# Redesigning a nanobody against a muconolactone isomerase domain

The target is a bacterial muconolactone isomerase domain-containing protein.

Target sequence: MLFYLQMRWNFEGRLSQDQLWDLEAKETEHAQETIDNGIVKGIWKVAGQRRVICVCDLPSAEELDRALMGRLPMHEYLEFEAIWPLRDYQGFAEDVKKHYRFEDENA

Starting nanobody: EVQLVESGGGLVQPGRSLTLSCAASGFTISGYIMGWYRQAPGKQRELVAAIFFSTTNYADSVKGRFTISRDNAKNSIYLQMNSLRPEDTALYYCAAQGLFSLFAYWGQGTQVTVSS

All structures and binding outcomes here are computed predictions, not measurements.

## 1. Gln97 and Leu99

Our template, the best design so far, is initially the starting nanobody. Its Gln97 touches target Thr34 and hydrogen-bonds to Asn37, while its Leu99 meets target Leu5, Cys54 and Cys56. Does leucine in place of Gln97, with alanine in place of Leu99, help or hurt?

It hurts predicted binding, leaving no reliable pose. Losing either the hydrogen bond or the hydrophobic bulk could be responsible.

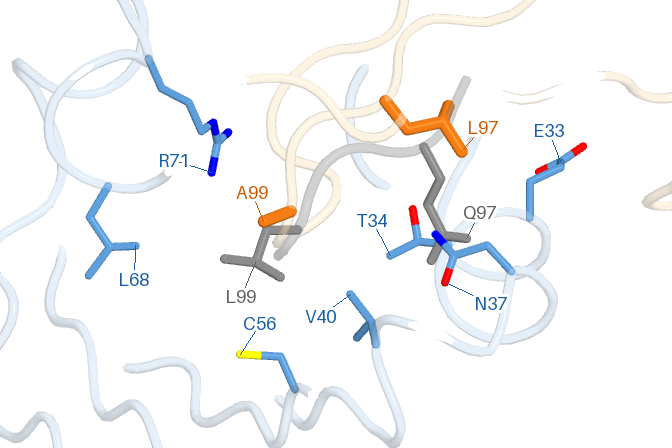
Leucine at 97 and alanine at 99 (old side chains gray, new orange) near target Thr34, Asn37 and Cys56 (blue). These views use one predicted model apiece and draw its polar contacts as dashes; the discussion ignores those that don't recur across predictions.

## 2. Ser54 and Leu99

Ser54 hydrogen-bonds to target Glu63 through both backbone and side chain. With threonine in place of Ser54 and tryptophan in place of Leu99, is binding tighter, looser or the same?

About the same, as modelled. Threonine keeps the side-chain bond, and tryptophan reaches target Ile39, Val40, Cys56, Leu58 and Ala67. Other binder aromatics lose contacts, perhaps offsetting that packing.

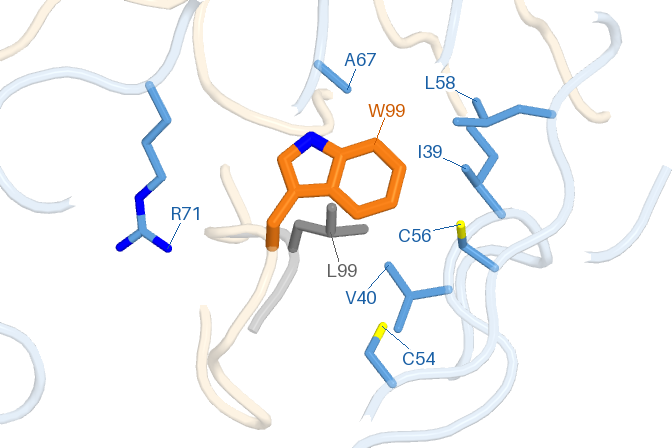
Tryptophan in place of Leu99, near target Ile39, Cys56 and Leu58.

## 3. Tyr105

Tyr105 hydrogen-bonds to the backbone of target Glu27. With aspartate in its place, does the binder hold on differently?

Not really, the prediction says. Aspartate bonds to target His30 instead, plausibly an even trade.

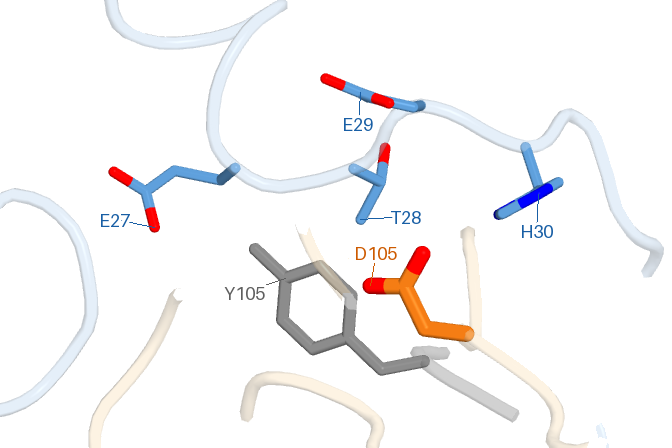
Aspartate in place of Tyr105, near target Glu27 and His30.

## 4. Phe53 and Phe100

Phe53 rests against target Glu63, Arg66 and Ala67. Phe100 occupies a hydrophobic patch of target Leu5, Met7, Val52, Cys54 and Phe80. With histidine in place of Phe53 and methionine in place of Phe100, would binding stay the same?

Yes, it is expected to. They give up only target Glu63 and Val52 respectively, and flexible, greasy methionine probably stands in for the ring.

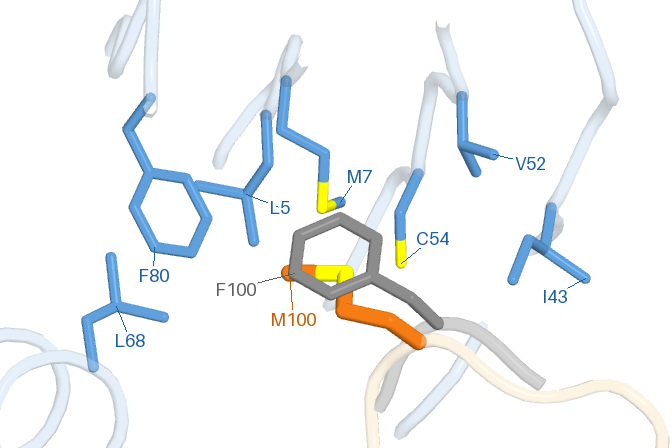
Methionine in place of Phe100, near target Leu5, Met7 and Phe80.

## 5. Ile51

Ile51 only grazes target Ile39. What's the verdict on valine in its place?

No real change in predicted binding. Valine is equally peripheral, which likely explains the tolerance.

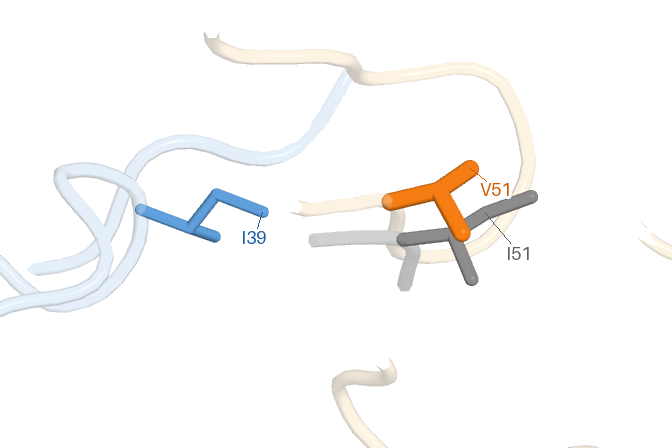
Valine in place of Ile51, near target Ile39.

## 6. Gly31 and Phe100

Gly31 just brushes target Arg71 and Leu72. Is binding enhanced by valine in place of Gly31, plus isoleucine in place of Phe100 in the hydrophobic patch?

No, computed binding is essentially unaltered. Valine skims target Arg66 and Gly70, while isoleucine meets target Met7 and Ile43. The patch seems to accept several nonpolar shapes.

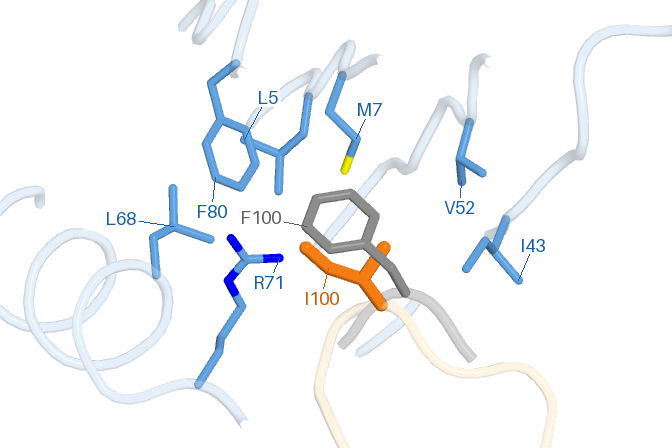
Isoleucine in place of Phe100, near target Met7 and Ile43.

## 7. Ile33 and Gln97

Ile33 lies against target Val40 and Asn37, the residue to which binder Gln97 hydrogen-bonds. Is asparagine in place of Ile33, with leucine in place of Gln97, an improvement or a liability?

A large predicted liability, with no dependable pose. Both variants carrying Leu97 suffer, suggesting that the glutamine's hydrogen bond matters, though neither isolates it.

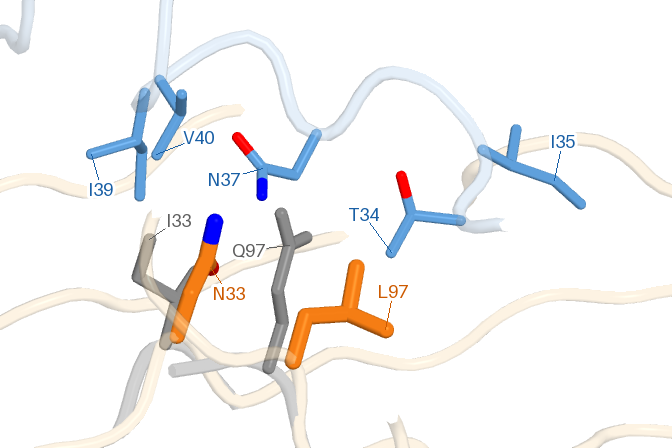
Asparagine at 33 and leucine at 97, overlaid on the template's pose near target Asn37 and Val40.

## 8. Gly31 and Thr55

Gly31 offers target Arg71 and Leu72 no side chain, and Thr55 leans on target Ile39. Does tyrosine in place of Gly31, with serine in place of Thr55, leave binding tighter, looser or unchanged?

Tighter, by prediction, and both changes enter the template. Tyrosine covers target Gly70, Arg71 and Leu72, while serine keeps its contact and hydrogen-bonds to the backbone of target Asp57. Either addition could contribute.

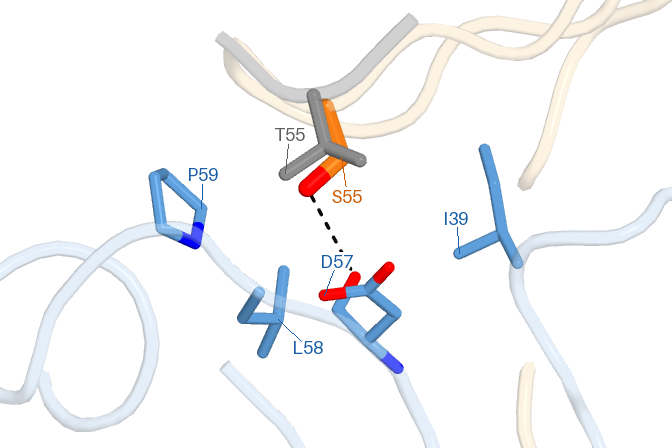
Serine in place of Thr55, near target Ile39 and Asp57.

## 9. Phe52

Phe52 nestles among target Ile39, Leu58 and Ala67. If we put arginine in its place, does the grip change?

Yes, the modelled grip is far weaker, and the pose becomes uncertain. Those nonpolar neighbours probably cannot compensate for burying a charge.

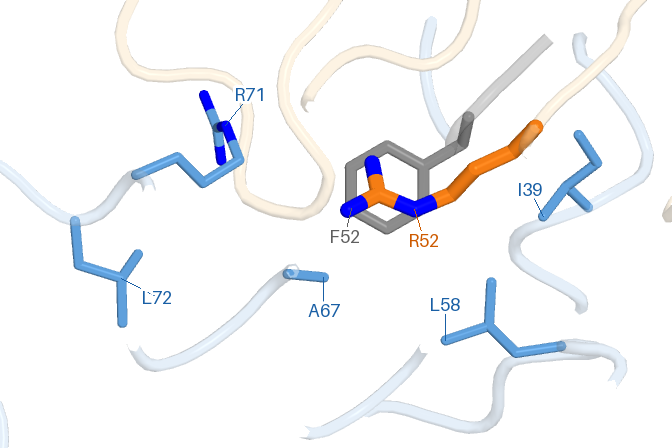
Arginine in place of Phe52, near target Ile39, Leu58 and Ala67.

## 10. Ser54

Ser54 now bonds to target Glu63 through its backbone alone. If lysine in its place were the only difference, would binding remain the same?

Yes, roughly, in the prediction. Lysine forms a salt bridge with target Glu63 but approaches the target's positive Arg66, so repulsion may cancel the attraction.

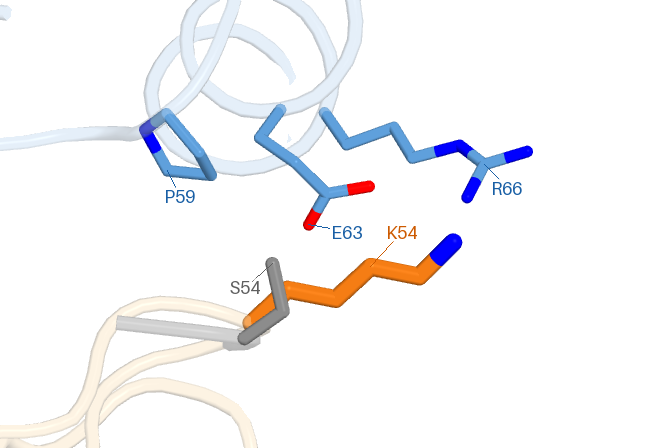
Lysine in place of Ser54, near target Glu63 and Arg66.

## 11. Phe52 and Leu102

Phe52 sits in its nonpolar cluster, while Leu102 touches target Ile43 and makes backbone hydrogen bonds to Thr34. What's the verdict on threonine in place of Phe52 and valine in place of Leu102?

Unfavorable: predicted binding is much weaker, with no trustworthy pose. Threonine may be too small to replace the ring, though valine could also disturb the backbone bonds.

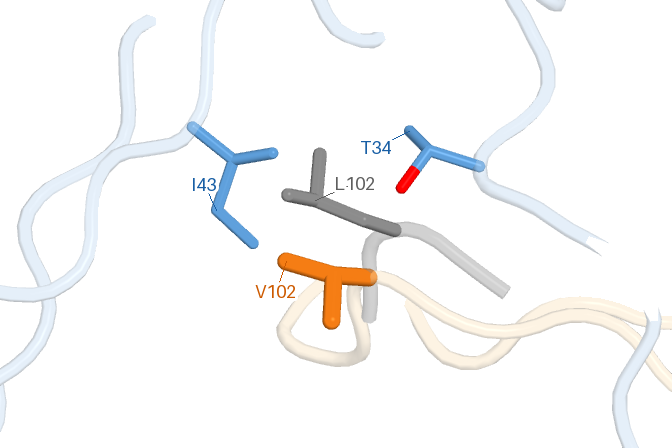
Valine in place of Leu102, near target Thr34 and Ile43.

## 12. Ser54

Is binding enhanced by glycine in place of Ser54, whose backbone bonds to target Glu63?

Yes, computed binding improves, and Gly54 joins the template. The bond survives and no new contact explains the gain. Glycine's flexibility may let the loop turn with less strain.

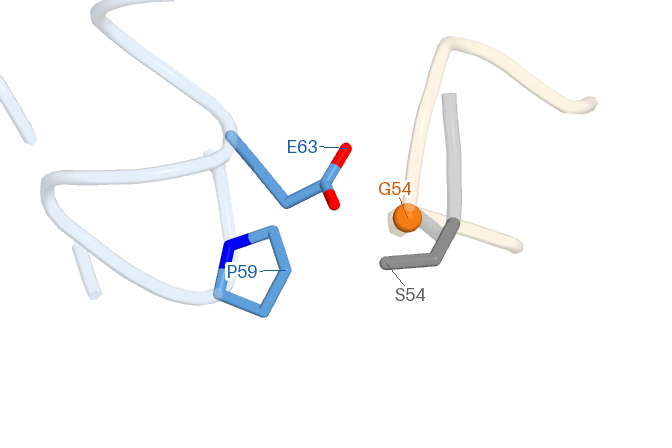
Glycine in place of Ser54, near target Pro59 and Glu63.

## 13. Tyr31 and Ser55

Tyr31 covers target Gly70 through Leu72, and Ser55 engages target Ile39 and Asp57. Does restoring glycine in place of Tyr31 and threonine in place of Ser55 help or hurt?

It hurts predicted binding badly. Glycine scarcely reaches target Leu72, which binder Leu99 also loses, and the bond to target Asp57 disappears. Either change could be to blame.

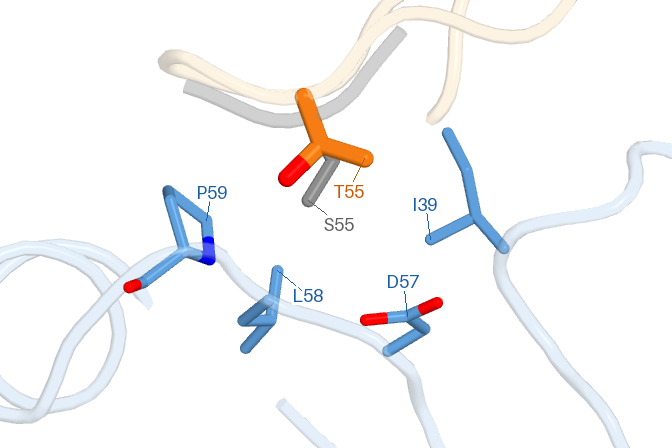
Threonine in place of Ser55, near target Ile39 and Asp57.

## 14. Tyr31 and Ile33

Tyr31 lies along the target loop around Arg71, and Ile33 touches target Asn37. With arginine in place of Tyr31 and leucine in place of Ile33, is binding tighter, looser or the same?

Far looser, as modelled, with no convincing pose. Arginine may repel target Arg71, or leucine's different branching may fit poorly.

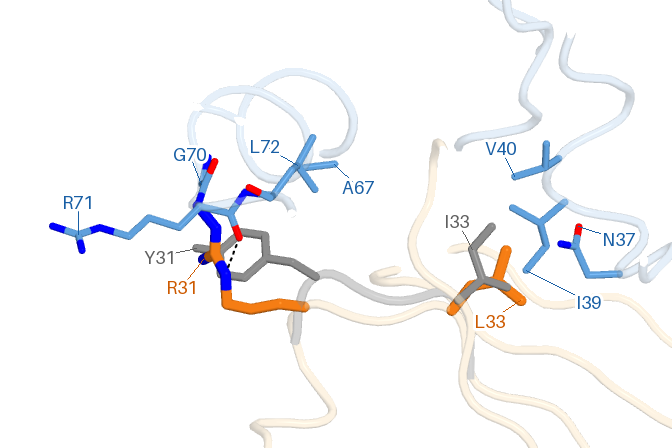
Arginine at 31 and leucine at 33, near target Arg71 and Asn37.

## 15. Ser55

Ser55 touches target Ile39 and bonds to the backbone of Asp57. With only threonine in its place, does the binder hold on differently?

Yes, its predicted hold weakens. Threonine keeps both interactions and adds packing against target Asp57, so the contacts don't explain why. The drop is smaller than in trial 13, suggesting that Tyr31 also contributes.

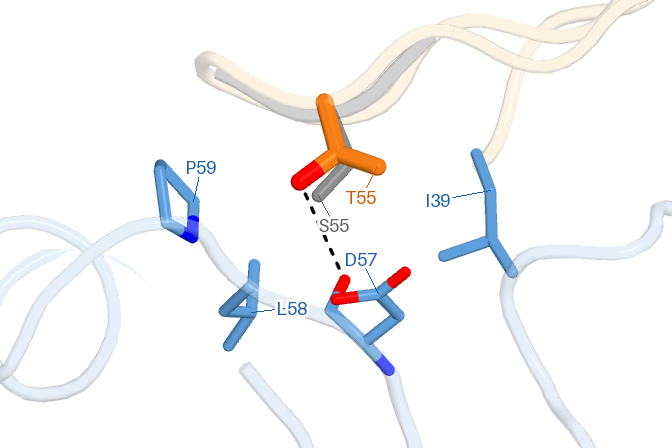
Threonine in place of Ser55, near target Ile39, Asp57 and Pro59.

## 16. Tyr31 and Phe53

Tyr31 spans target Gly70 through Leu72, and Phe53 meets target Arg66 and Ala67. Would binding remain the same with phenylalanine in place of Tyr31 and leucine in place of Phe53?

No, it is expected to fall sharply. Phenylalanine retains only target Gly70, leucine shifts to target Glu63, and binder Gly54 loses its hydrogen bond. The missing hydroxyl, the missing ring or both may unseat these loops.

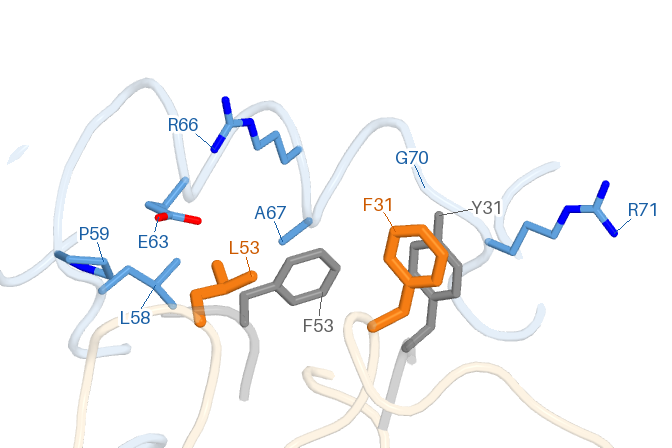
Phenylalanine at 31 and leucine at 53, near target Glu63, Arg66 and Gly70.

## 17. Phe103 and Ala104

Phe103 lies against target Ala31, Gln32 and Glu33, and Ala104 pairs backbones with target Gln32. What's the verdict on glycine in place of Phe103 and serine in place of Ala104?

Favorable: predicted binding is stronger, and the template takes both. Glycine makes only glancing contacts, serine keeps the backbone bond, and binder Phe100 gains target Leu78, while binder Leu102 loses target Ile43. The loop may settle more easily, though neither change can be credited alone.

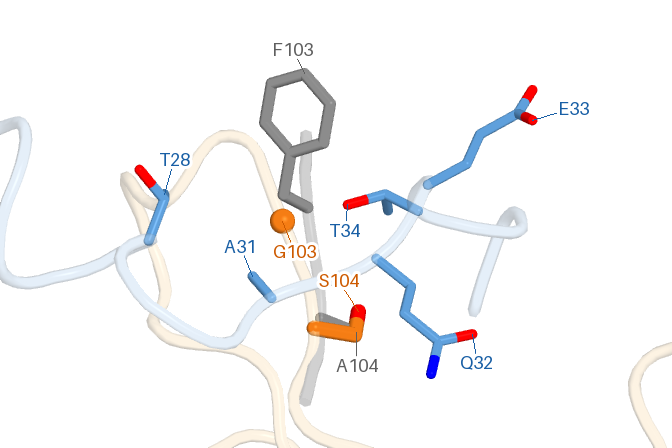
Glycine at 103 and serine at 104, near target Ala31, Gln32 and Glu33.

## What this target wants

The best design carries Tyr31, Gly54, Ser55, Gly103 and Ser104. It has a confidently modelled interface and is predicted to bind far better than the start.

Final nanobody: EVQLVESGGGLVQPGRSLTLSCAASGFTISYYIMGWYRQAPGKQRELVAAIFFGSTNYADSVKGRFTISRDNAKNSIYLQMNSLRPEDTALYYCAAQGLFSLGSYWGQGTQVTVSS

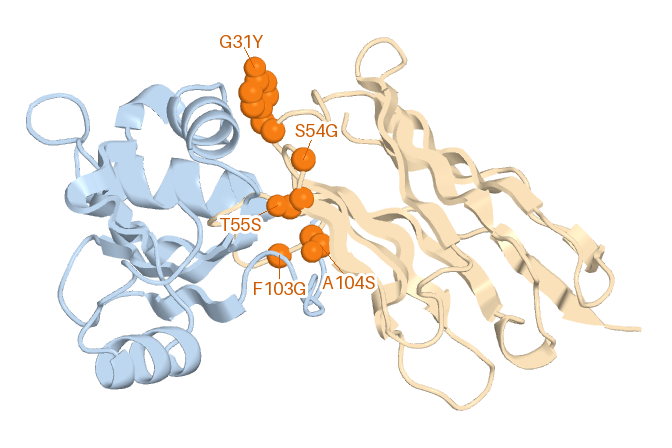
The final complex, with target pale blue, binder pale orange and changed side chains as orange spheres.

The predictions favor hydrophobic anchors at binder positions 52 and 100. Phenylalanine at 52 suits target Ile39, Leu58 and Ala67, while position 100, facing the patch around target Met7, also appears to tolerate methionine or isoleucine. Tyrosine is favored at 31, against the target's Gly70 to Leu72 loop.

Where backbones make the hydrogen bonds, the predictions often favor small residues: Gly54 beside target Glu63, Ser55 beside target Asp57, and the Gly103 and Ser104 pair beside target Gln32.

They argue against arginine at 52 and threonine at 55, and show no reward for lysine at 54. On the weaker evidence of paired changes, they also favor keeping the binder's aromatic Phe53 and nonpolar Leu102, along with branched Ile33 and polar Gln97 around target Asn37.